Antibody Fv variants against a putative pterin-4-alpha-carbinolamine dehydratase

The target was a putative pterin-4-alpha-carbinolamine dehydratase from Comamonadaceae.

Target sequence: MHKLEGAALQTQLDRLPRWHFNPERHAVERRLVFSDFNAAFGFMSRVALAAEQRNHHPEWANVYNRVEIAFTTHEAGGLSLRDIEFALWVDGVASHMGA

Starting Fv, numbered sequentially along each chain: VH: QITLKESGPTLVKPTQTLTLTCTVSGFSLTSHSVNWIRQPPGKALEWLGVIRSDGSTAYNAAFMSRLTITKDNSKNQVVLTMNNMDPVDTATYYCARLKVKVFDLRLDYWGQGTLVTVSS VL: DIQMTQSPSSLSASVGDRVTITCKASQDVDSYFAWYQQKPGKAPKLLIYDASIRYTGVPDRFSGSGYGTDFTFTISSLQPEDIATYFCQQLYSSSTTFGQGTKLEIK

All structures and binding effects described here were predicted by computation, and none was measured.

The variant with R to I at VH position 52 showed a large loss in predicted affinity against the starting design. In CDR-H2, the arginine had rested against target E24 and formed a salt bridge with it. The isoleucine variant could not be placed reliably, so loss of that charge pair was only a likely explanation. The start remained the running best.

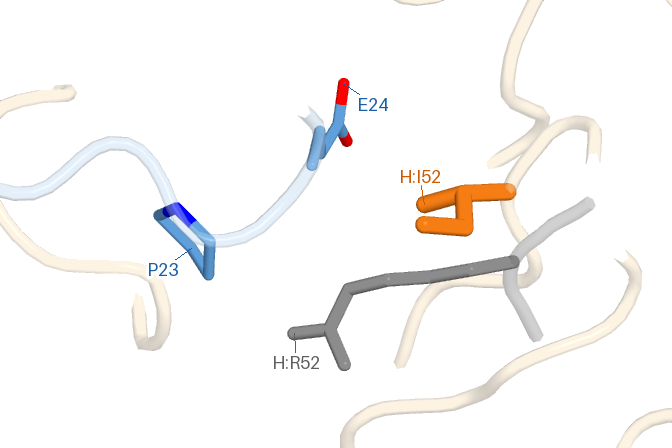
R to I at VH position 52, with the old side chain in gray, the new one in orange and target P23 and E24 in blue. The close-ups each come from a single predicted structure, whose polar contacts are dashed; some don't hold up in repeat predictions, and the text doesn't count them.

Changing V to P at VH position 102 together with S to T at VL position 31 left predicted affinity about the same. In CDR-H3, proline kept the valine's contact with target R25 but lost the one with E59. In CDR-L1, threonine preserved a hydroxyl group and the hydrogen bond to target R31. Neither change was carried forward.

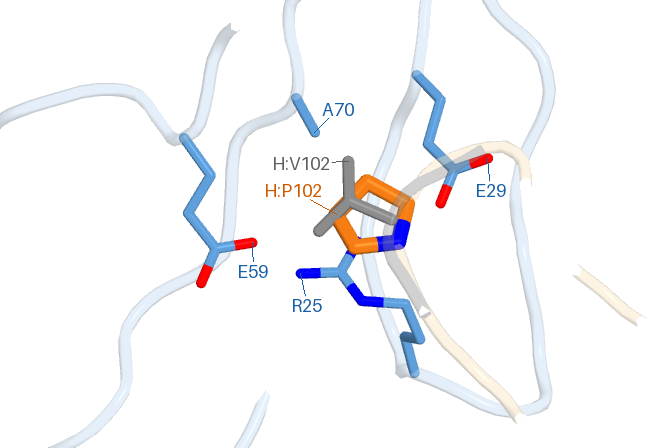
V to P at VH position 102, with target R25, E29, E59 and A70.

Against the target, the form with Y to F at VL position 92 was predicted to perform worse than the running best. This CDR-L3 tyrosine had lain against target H20 and made a backbone hydrogen bond to it. Phenylalanine could in principle do both, and without a dependable model the cost of removing the hydroxyl went unexplained. Tyrosine stayed.

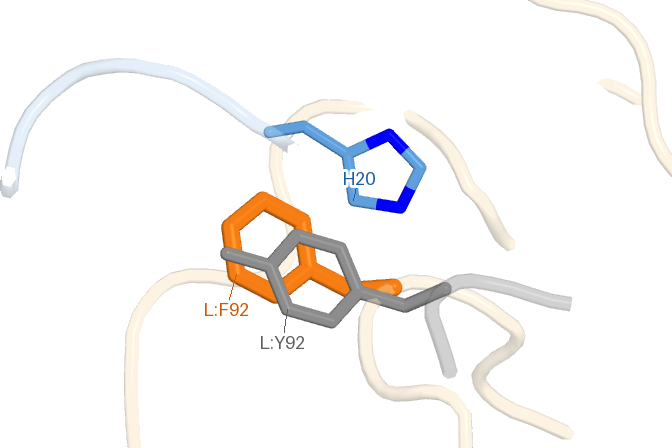
Y to F at VL position 92, beside target H20.

The D to R change at VH position 104 helped predicted binding. The aspartate, in CDR-H3, had made no lasting contact, whereas arginine formed a salt bridge with target E68, which apparently outweighed its closeness to the positive target R31. Nearby, VH V102 gained contact with target E29 and A70, while VH F103 moved its backbone hydrogen bond from target R31 to E29 and lost touch with I69. This variant became the running best.

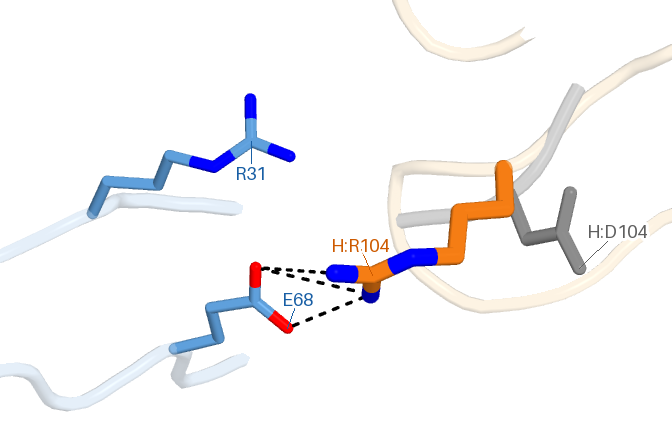
D to R at VH position 104, with target R31 and E68.

The variant with R to K at VH position 52 showed a loss in computed affinity. Lysine still lay against target E24, but it formed a hydrogen bond to the backbone of target P23 in place of the salt bridge. Positive charge alone seemed insufficient, perhaps because the pairing needed arginine's longer reach and broad guanidinium group. Arginine was kept.

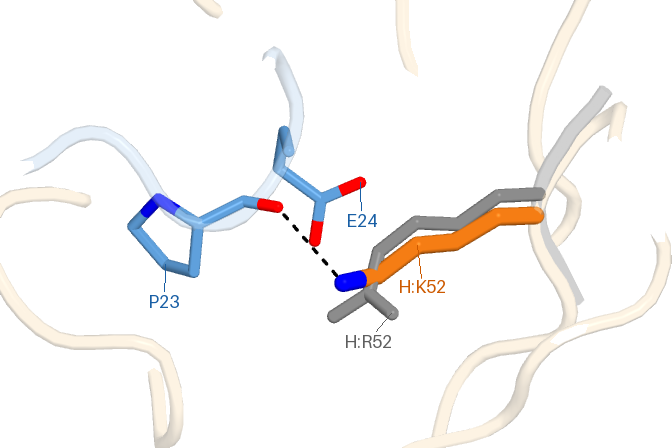
R to K at VH position 52, with target P23 and E24.

Changing Y to S at VL position 32 lowered predicted affinity. The CDR-L1 tyrosine had leaned on target H20 and hydrogen-bonded to E29, and serine, probably too short, held neither. VH F103 also lost its backbone bond to target E29. A new salt bridge between VH D54 and target K3 did not appear to compensate, and the change was dropped.

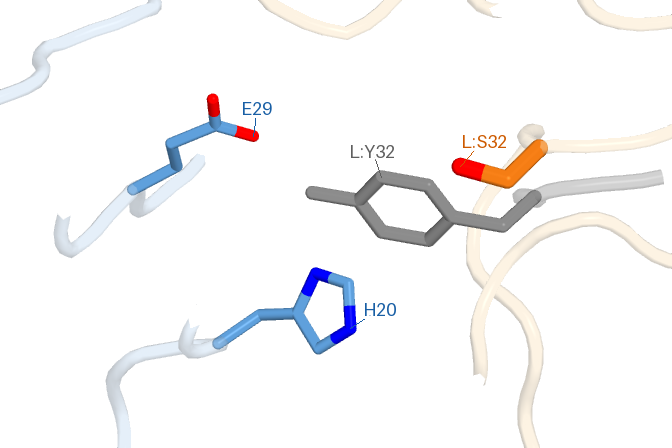
Y to S at VL position 32, with target H20 and E29.

The form with F to Q at VH position 103 was predicted to perform far worse than the running best. The phenylalanine had lain across target strand residues E29, R30, R31 and E68, with its backbone bonded to E29. No trustworthy arrangement emerged for the variant, but a flexible, polar glutamine would plausibly cover that surface less well than a flat ring. Phenylalanine stayed.

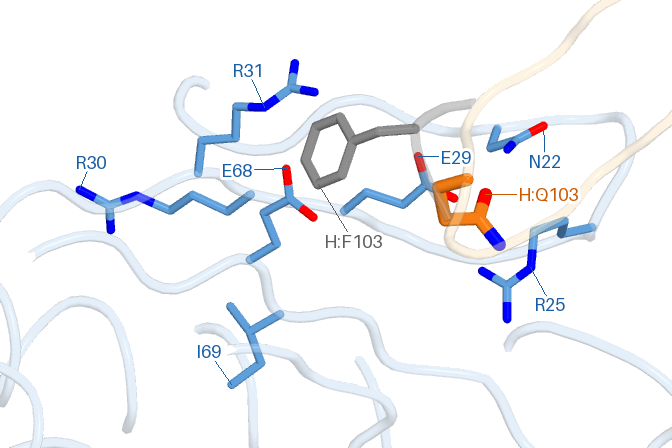
F to Q at VH position 103, overlaid on the earlier design's pose, with target N22, R25, E29, R30, R31, E68 and I69.

The K to E change at VH position 101 improved modelled binding. The CDR-H3 lysine had only grazed target N22 and R25, and glutamate only grazed R25, so direct contacts did not explain the gain. Reversing the charge may have eased repulsion from that arginine. The change joined VH R104 in the running best.

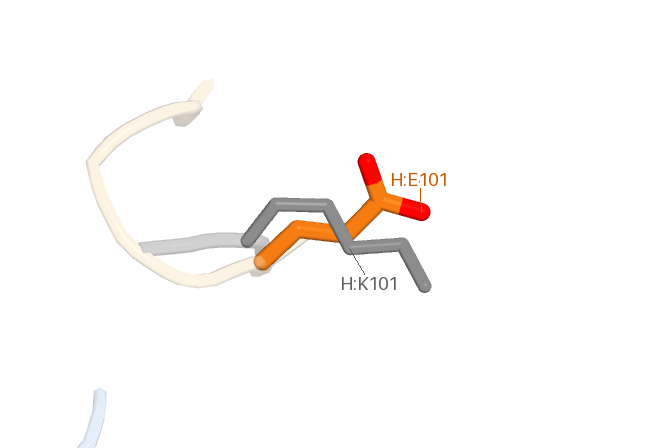
K to E at VH position 101, with no target residue close enough to be drawn.

The variant with S to R at VH position 33 and D to W at VL position 30 showed a loss in predicted affinity. In CDR-H1, the serine's hydrogen bond to target E24 gave way to an arginine that lay against E24, formed a salt bridge with it and bonded to its backbone. In CDR-L1, tryptophan gave up the aspartate's salt bridge with target R31 and settled against R18, W19 and H20. That lost bridge may have been the cost, but the effects of the two changes could not be separated. Neither was kept.

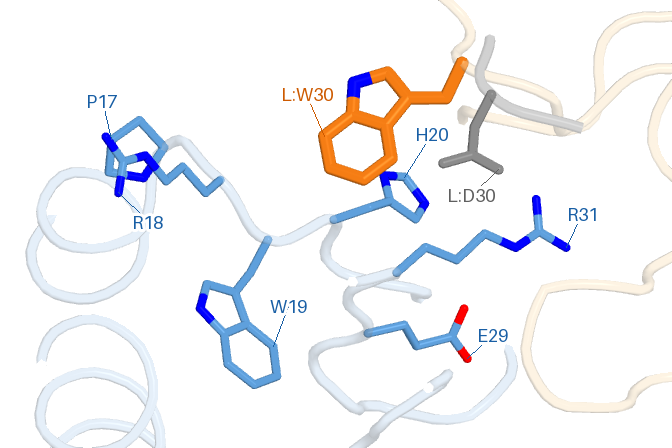
D to W at VL position 30, with target P17, R18, W19, H20, E29 and R31.

Changing S to A at VL position 31 together with Y to R at VL position 32 raised predicted affinity. Alanine lost the serine's hydrogen bond to target R31 and merely brushed it. Arginine stayed against target H20, added a hydrogen bond to it and replaced the tyrosine's hydrogen bond to E29 with a salt bridge, despite lying near the like charge of target R31. VH L105 also came to rest on target E24. The new charge pair was a plausible source of the gain, though neither change was tested alone. Both entered the running best.

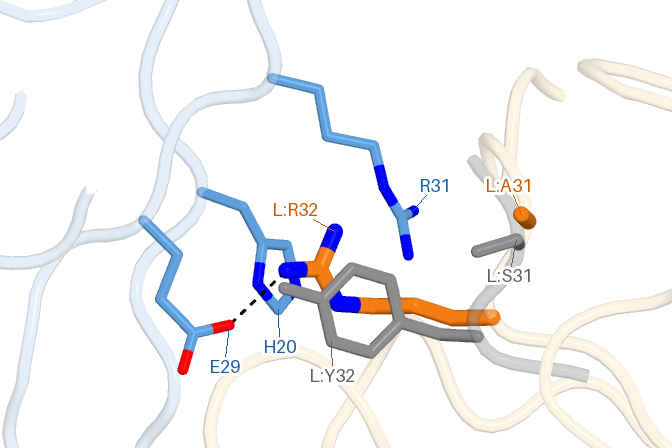
S to A at VL position 31 and Y to R at VL position 32, with target H20, E29 and R31.

Against the target, the form with R to L at VH position 52 was computed to perform far worse than the running best. Leucine touched target P23 and left E24, which also lost its contacts with VH L98 and L105, although VH S53 gained hydrogen bonds to it. As with isoleucine, a hydrophobic side chain seemed a poor substitute for the salt bridge. The change was rejected.

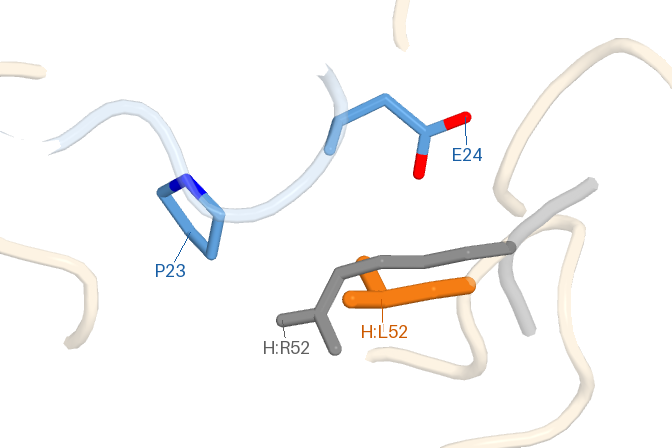
R to L at VH position 52, with target P23 and E24.

The R to H change at VH position 104 hurt predicted binding. Histidine, shorter and mostly neutral, made no persistent contact. The close approach of like charges at target R31 disappeared, but so did the salt bridge with target E68, suggesting again that the bridge mattered more. Arginine stayed.

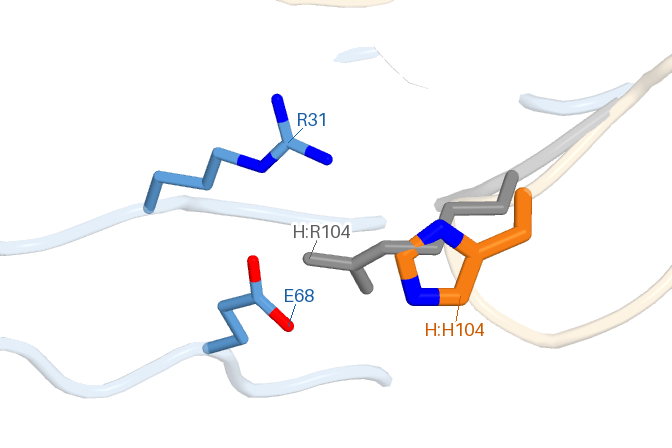
R to H at VH position 104, with target R31 and E68.

The variant with D to Q at VL position 50 showed a loss in modelled affinity. The CDR-L2 aspartate had formed a salt bridge with target R31 while lying near the acidic E68, and glutamine found no stable partner. VL Y67 gained contact with target R31, but VL D30 lost its bridge to that residue and VH F103 lost its backbone bond to target E29. The running best was unchanged.

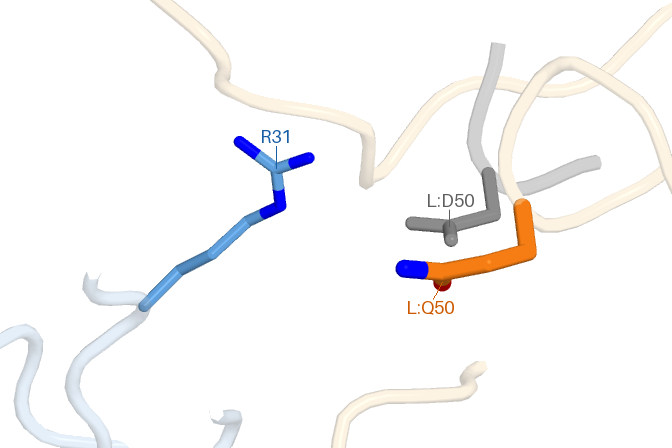
D to Q at VL position 50, with target R31.

Changing R to K at VH position 52 together with F to N at VH position 103 sharply lowered predicted affinity. The arginine had paired with target E24, and the ring had covered target E29, R30, R31, E68 and I69. The variant's placement was too uncertain to assign new contacts, but the result agreed with the earlier losses at each position. Both changes were discarded.

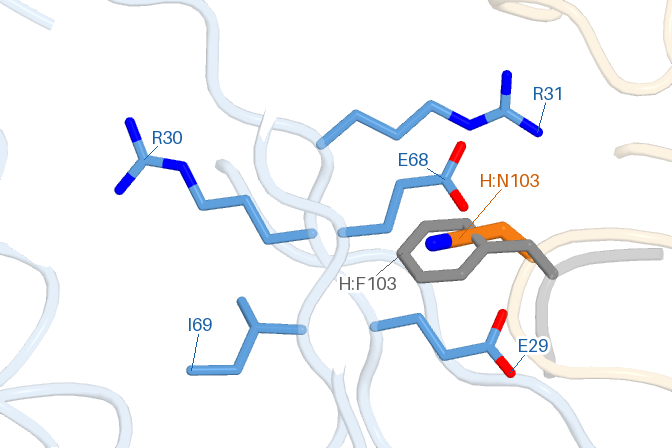
F to N at VH position 103, with target E29, R30, R31, E68 and I69.

The form with D to S at VL position 50 was predicted to perform worse than the running best. Serine lost the salt bridge with target R31, and VL Y67 again moved against that residue. VH F103 lost its backbone bond to target E29, and VH L105 left target E24. With both neutral replacements behind, the negative charge looked like the useful feature, and aspartate was retained.

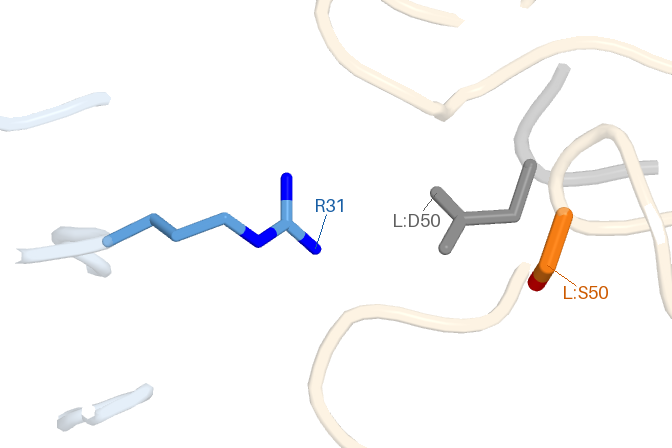
D to S at VL position 50, with target R31.

The V to P change at VH position 100 helped predicted binding. Valine had sat against target E24 and R25, which proline only skimmed. Further along CDR-H3, VH V102 exchanged contact with target E59 for A70, and VH L105 reached target N22. Proline's own contacts did not account for the gain, but its restricted backbone may have favored a better-fitting loop shape. The change was kept.

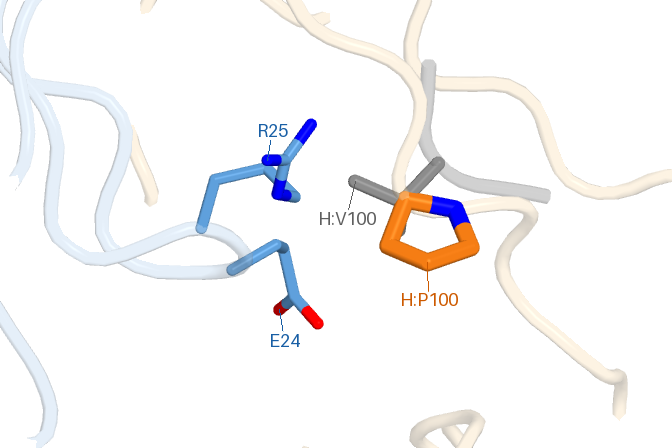
V to P at VH position 100, with target E24 and R25.

That variant was the best overall and ranked far above the start in predicted binding. It carried V to P at position 100, K to E at 101 and D to R at 104 in VH, with S to A at 31 and Y to R at 32 in VL.

Final Fv: VH: QITLKESGPTLVKPTQTLTLTCTVSGFSLTSHSVNWIRQPPGKALEWLGVIRSDGSTAYNAAFMSRLTITKDNSKNQVVLTMNNMDPVDTATYYCARLKPEVFRLRLDYWGQGTLVTVSS VL: DIQMTQSPSSLSASVGDRVTITCKASQDVDARFAWYQQKPGKAPKLLIYDASIRYTGVPDRFSGSGYGTDFTFTISSLQPEDIATYFCQQLYSSSTTFGQGTKLEIK

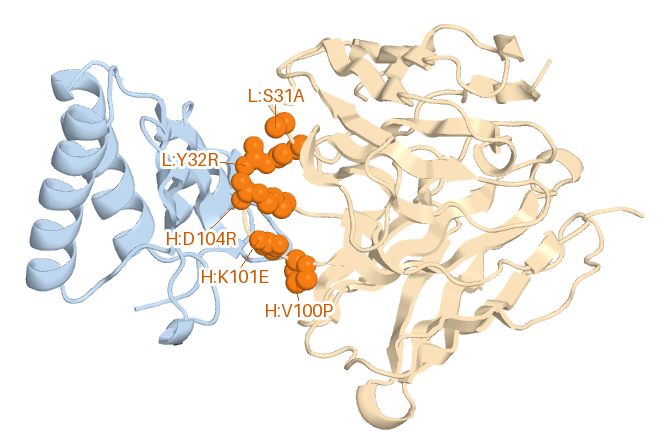
The whole final complex, with the target in pale blue, the binder in pale orange and the side chains that differ from the start as orange spheres.

Overall, the predictions favored an aromatic anchor supported by matched charges. The most sensitive positions were VH 52, where arginine paired with target loop residue E24, and VH 103, where phenylalanine covered the target strands. They also favored arginine at VH 104 for target E68, aspartate at VL 50 for target R31 and tyrosine at VL 92 against target H20. Arginine at VL 32 for target E29 and aspartate at VL 30 for target R31 had support only from paired changes. Proline at VH 100 and glutamate at VH 101 were preferred despite little direct contact. The predictions argued against lysine or aliphatic residues at VH 52, polar amides at VH 103, aspartate or histidine at VH 104, serine at VL 32, neutral polar residues at VL 50 and removal of the hydroxyl at VL 92.